Designing a minibinder against a DUF2384 domain-containing protein

The target was a DUF2384 domain-containing protein from Gammaproteobacteria.

Target sequence, possibly a single domain: MTTGSWDPESGTSTAGAELDAQLLGRLLTIAESGSLDALEALMTPDDVKRSAIMQLPLTSWETALENYNNAQLLALIRFFTLAEMQLPGWQAGEKSPVIAINRLLKGRGHKLEKPLLQWIRQNSDNRFLPNGPIG

Starting binder: SLAANYAGLTGPQREIMMRYFGKKKEMIQRKMRRNYELRSAGEISEAEFLAELAELIELRAQHQADVEAFLQ

All structures and effects on binding described here came from computational prediction, and none from experiment.

1. The first candidate, L2→I with L38→F, was predicted to be deleterious relative to the starting binder. Loop residue L2 had rested against target D37 and made a backbone hydrogen bond to it; isoleucine did neither. F38, in helix 1, gained contact with target R127, apparently too little to compensate. The starting binder remained the current lead.

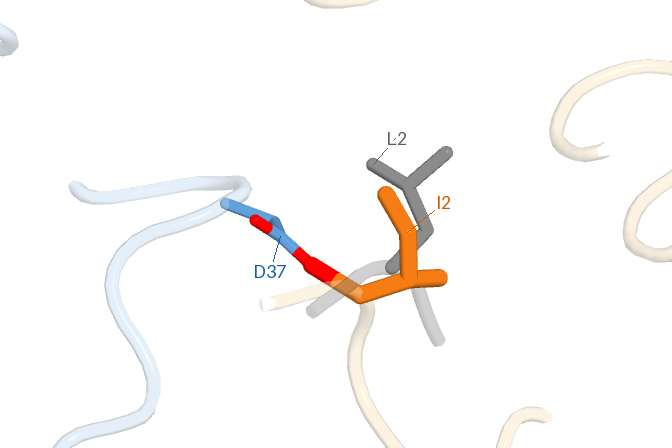
L2→I beside target D37, with the old side chain gray, the new one orange and the target blue. Only one of the repeated predictions is pictured each time, with dashes for its possible hydrogen bonds; the description keeps to bonds found in a majority of the models.

2. Together, A3→L and R19→A were expected to hurt. The binder's loop lost the backbone hydrogen bond from position 3 to target D37, and helix 1 lost its salt bridge to target E40. The binder shifted, plausibly because two neighboring polar anchors had gone at once.

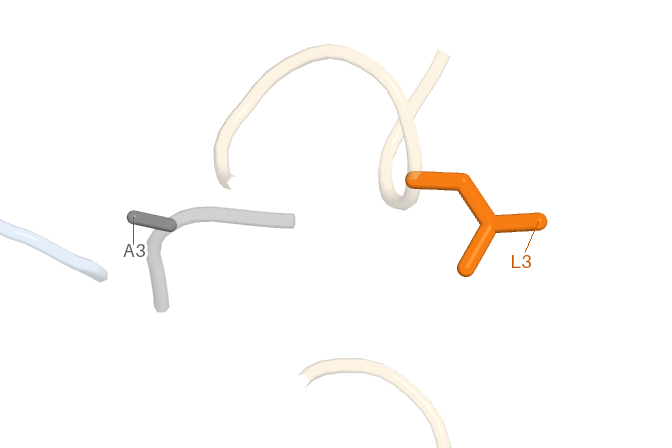
A3→L, with the earlier binder superposed on the new pose.

3. A candidate carrying A3→F and Y20→N outperformed the current lead in silico and replaced it. F3 exchanged a backbone hydrogen bond to target D37 for packing against target A38. In helix 1, Y20 had lain against target D37, M85 and Q86; the smaller asparagine hydrogen-bonded to Q86 and the D37 backbone. Binder I16 also reached target A38, and binder K23 bonded to the target's Q86 backbone. A compact amide may have let the helix settle, although neither mutation was tested alone.

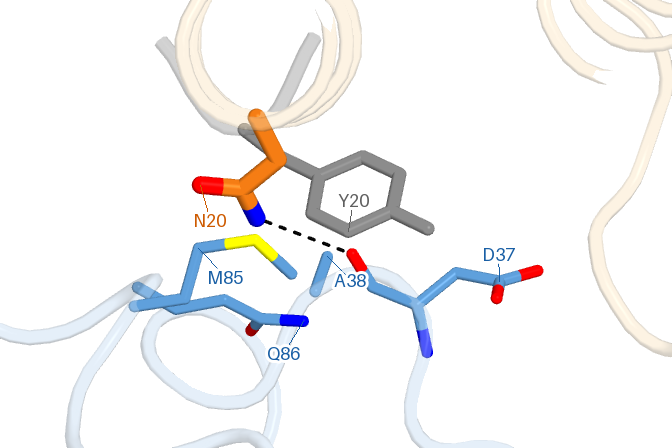
Y20→N among target D37, A38, M85 and Q86.

4. Combining the reversion N20→Y with K24→M was predicted to be strongly harmful. Tyrosine touched target M85 and Q86 but lacked asparagine's hydrogen bonds. K24, one turn along helix 1, had packed against target M85 and hydrogen-bonded to target N123; methionine, with no side-chain donor, only grazed them. These polar losses may explain why the binder shifted.

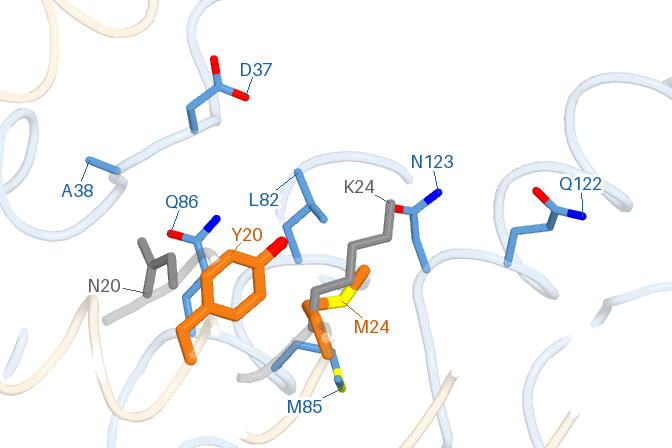
N20→Y and K24→M near target D37, M85, Q86 and N123.

5. With K23→S and M27→Y, both in helix 1, the binder underperformed badly in silico. K23 had contacted target M85 and the Q86 backbone, while M27 had nestled among target M85, N123, S124 and D125. The binder adopted a different pose in which neither replacement kept a stable contact. Serine was possibly too short, and tyrosine too bulky for a site that accommodated flexible methionine.

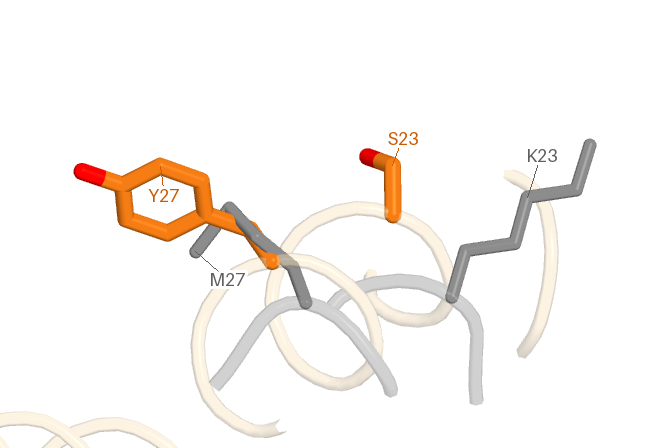
M27→Y and K23→S, with the earlier binder overlaid on the new pose.

6. The pair K24→S and E52→N was expected to hurt severely. Serine lost both of lysine's contacts, with target M85 and N123. In helix 2, N52 touched target I134 but reduced a salt bridge with target R121 to a hydrogen bond. Shorter reach and lost charge could both have contributed.

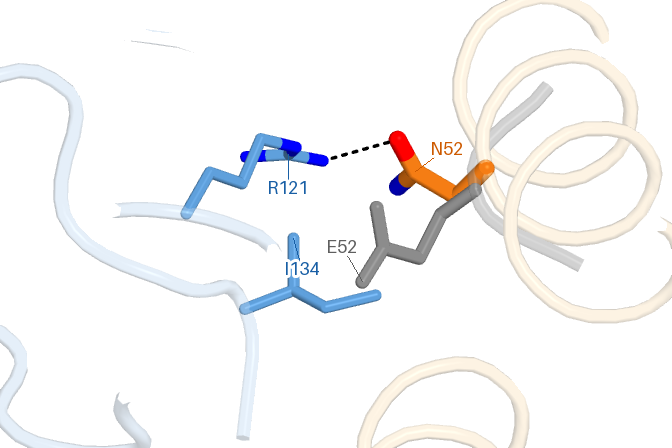
E52→N beside target R121 and I134.

7. The mutations L2→V and E55→W were predicted to be neutral, and were not kept. Valine lost the contact that L2 now made with target S35. In helix 2, tryptophan gave up a salt bridge to target R121 but spread across target R121, Q122 and I134, so broader packing may have offset the losses.

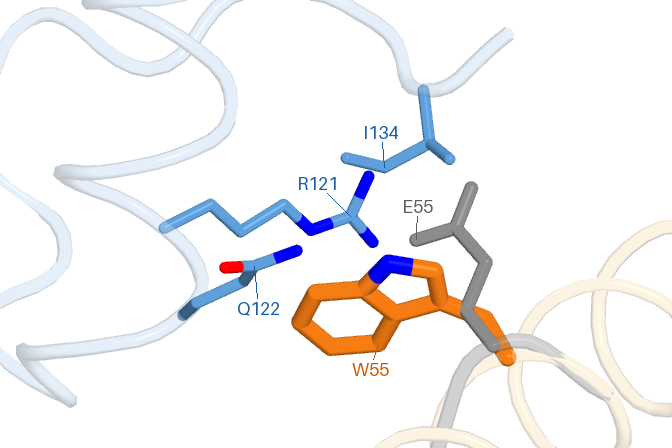
E55→W with target R121, Q122 and I134.

8. Introducing I16→W and K23→L was predicted to be harmless, leaving the current lead in place. In helix 1, W16 retained target E40 and A41 as neighbors but lost target A38. L23 merely brushed target M85 and Q86, without lysine's hydrogen bond. The contacts did not explain why these losses were tolerated.

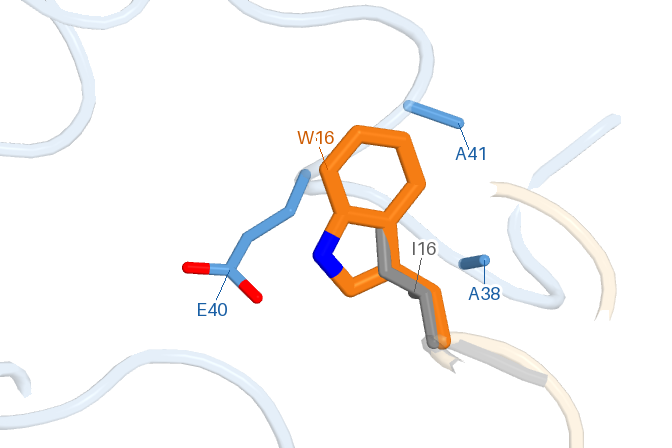
I16→W near target A38, E40 and A41.

9. The candidate with N20→Y and K23→R roughly matched the current lead in silico and was set aside. Tyrosine again traded hydrogen bonds for packing. Arginine preserved the bond to the target's Q86 backbone and lay against target Q86 and P88, perhaps making up for any cost at position 20.

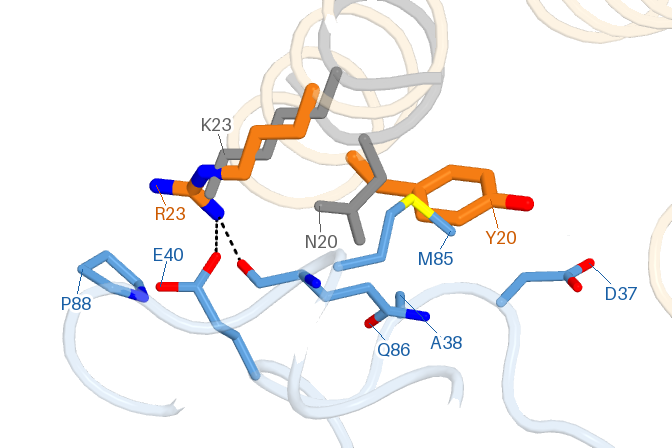
N20→Y and K23→R among target D37, M85, Q86 and P88.

10. Pairing K25→F with L38→E was predicted to be beneficial, and this candidate became the current lead. Where leucine had made no lasting contact, binder E38 formed a salt bridge with target R127. Nearby, binder R34 gained a hydrogen bond to the target's D125 backbone. The new negative charge may also have eased repulsion between the two arginines. Position 25, also in helix 1, stayed clear of the target, making glutamate the likelier contributor, though it was not tested separately.

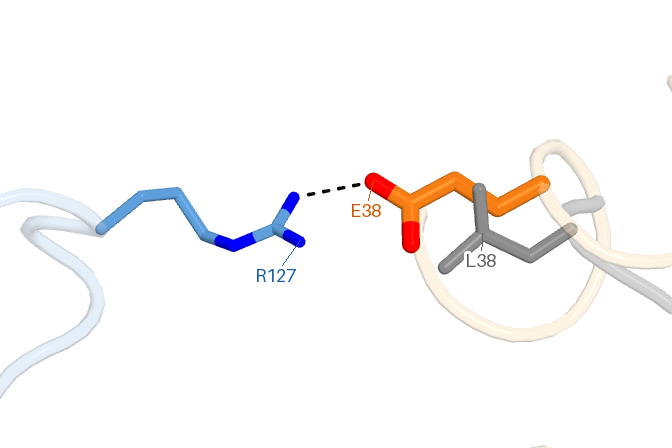
L38→E beside target R127.

11. R34→M with E55→K was predicted to be highly deleterious. Methionine removed a positive charge near target R127, but also removed the packing there and the bond to the target's D125 backbone. K55 lost the salt bridge to target R121, which would probably repel it. Farther away, binder K23 and K24 lost their packing against target M85.

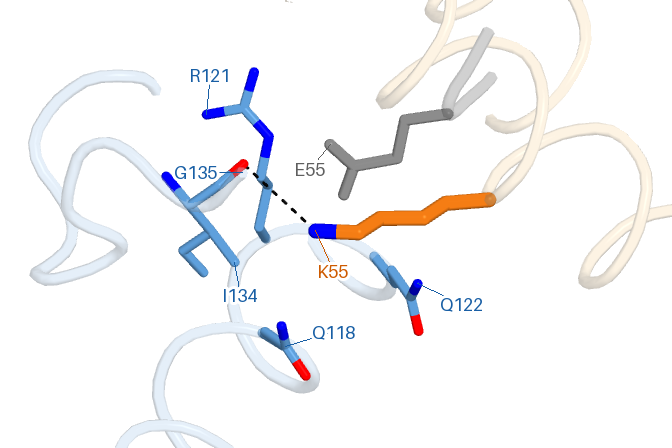
E55→K near target Q118, R121, Q122 and I134.

12. The combination of F3→Y and R34→E underperformed by a wide margin in silico. Tyrosine kept the loop's contact with target A38. Glutamate might have seemed a natural partner for target R127, yet it made no persistent contact, and binder K23 and K24 again lost packing. Arginine's reach and hydrogen bonding may have mattered more than its unfavorable charge.

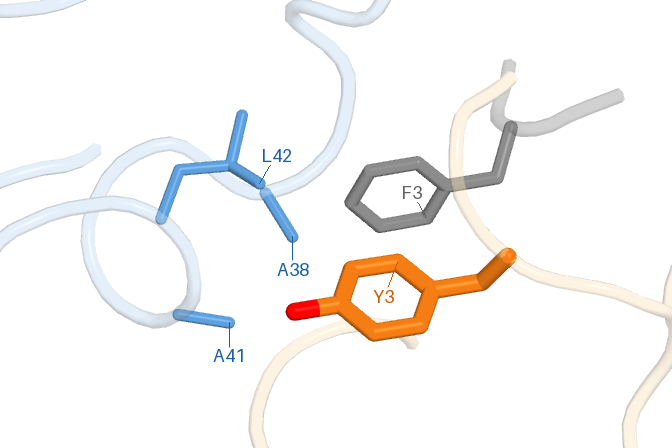
F3→Y near target A38, A41 and L42, with the earlier binder superposed on the new pose.

13. Making N20→Y alongside L59→I was expected to hurt greatly. In helix 2, isoleucine touched target Q122 as leucine had. Tyrosine forfeited the hydrogen bonds to target D37 and Q86, and binder I16, M17 and K23 each lost an interaction with that patch. The contacts pointed toward position 20, although tyrosine had been tolerated there in the company of binder R23.

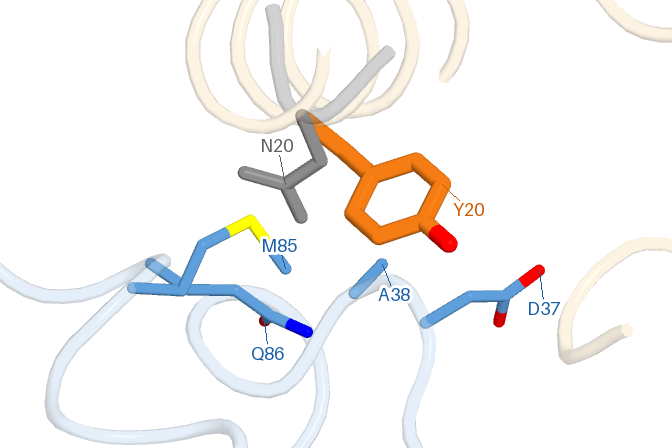
N20→Y among target D37, A38, M85 and Q86.

14. The mutations I16→L and L59→F were predicted to be harmful. L16 still met target E40 and A41 but missed target A38, while F59 stayed against target Q122. Because tryptophan at position 16 had lost the same contact in a neutral candidate, that loss alone was an incomplete explanation.

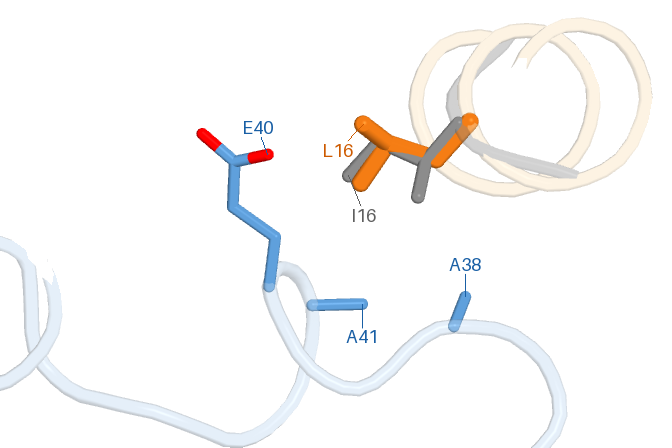
I16→L with target A38, E40 and A41.

15. A binder bearing F3→N and K31→L underperformed in silico. N3 lost the ring's packing against target A38. In helix 1, leucine remained against target D125 but could not reproduce lysine's hydrogen bonds to the backbone of target R121 and S124. That stretch, where a target helix ends, probably offered carbonyl oxygens suited to an amino group.

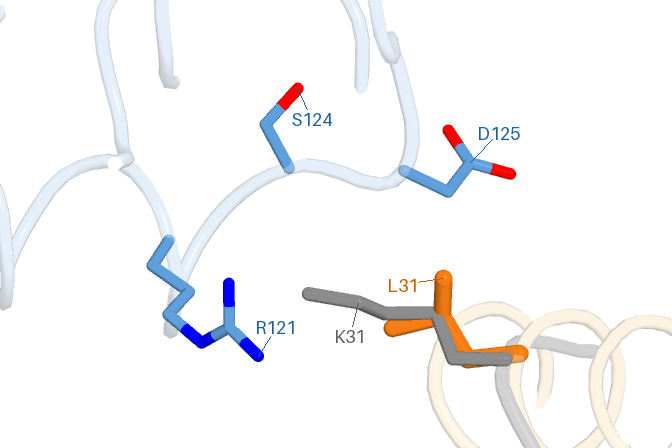
K31→L beside target R121, S124 and D125.

16. F3→R together with K24→V was predicted to be strongly deleterious. The binder could not be placed reliably, so its new contacts were unknown. Arginine may have been a poor match for nonpolar target A38, and valine lacked the length and donor group with which lysine had engaged target M85 and N123.

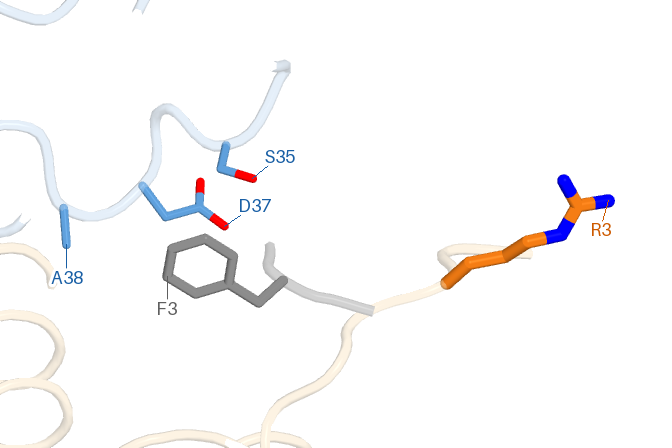
F3→R near target S35, D37 and A38, with the candidate overlaid on the earlier pose.

17. Combining K24→Y with L59→I was expected to make little difference, and neither was retained. Unlike methionine or serine, Y24 kept both packing and a hydrogen bond, lying against target M85 and N123 and bonding to the target's Q122 backbone. I59 still touched Q122, which binder E55 now also engaged. This suggested that position 24 needed reach and a donor more than a charge.

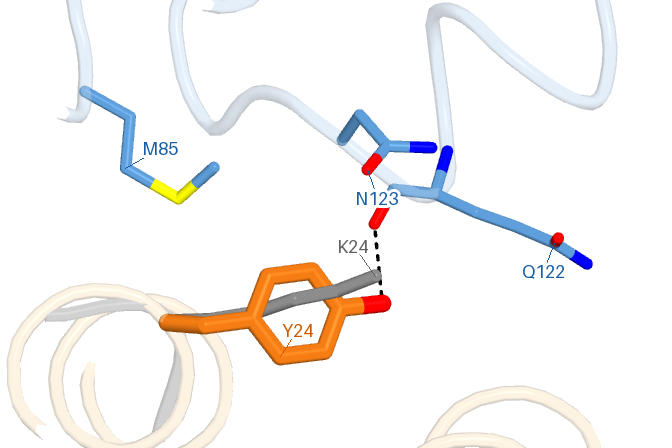
K24→Y among target M85, Q122 and N123.

18. The pair K31→R and E52→R was predicted to be very harmful. No dependable pose emerged, leaving the cause uncertain. The larger guanidinium group may not have fitted where K31 bonded to the target backbone. E52 only skimmed target I134 in the current lead, but arginine there could have brought positive charge toward target R121.

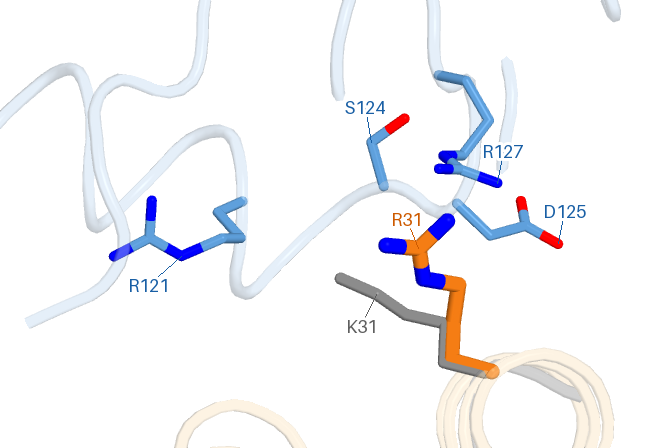
K31→R near target R121, S124, D125 and R127, with the candidate superposed on the earlier pose.

The best design overall was candidate 10, which carried A3→F, Y20→N, K25→F and L38→E. It far outperformed the starting binder in silico, and its interface was predicted with confidence.

Final binder: SLFANYAGLTGPQREIMMRNFGKKFEMIQRKMRRNYEERSAGEISEAEFLAELAELIELRAQHQADVEAFLQ

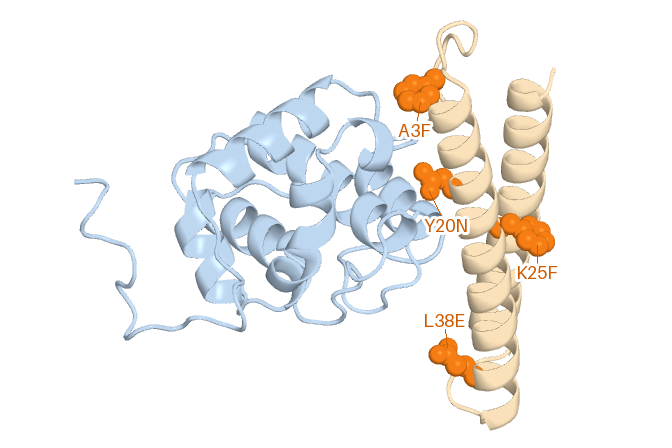
The final complex, with the target pale blue, the binder pale orange and the mutated side chains as orange spheres.

The predictions favored an interface carried mainly by binder helix 1. Around target D37 to A41, the preferred binder had an aromatic ring at loop position 3, hydrophobic residues at 16 and 17, and R19 facing target E40. In the middle, it had a small amide at 20, long hydrogen-bond donors at 24 and 31, and flexible methionine at 27, while 23 tolerated lysine, arginine or leucine. Farther along, binder R30 and R34 engaged target D125, glutamates at 38 and 55 paired with target R127 and R121, and binder L59 lay against target Q122.

The predictions disfavored short side chains at 23 and 24, positive charge at 52 or 55, replacement of K31 or R34, and most exchanges that gave up hydrogen bonds without new packing. Since the mutations always came in pairs, each preference for a single position remained an inference.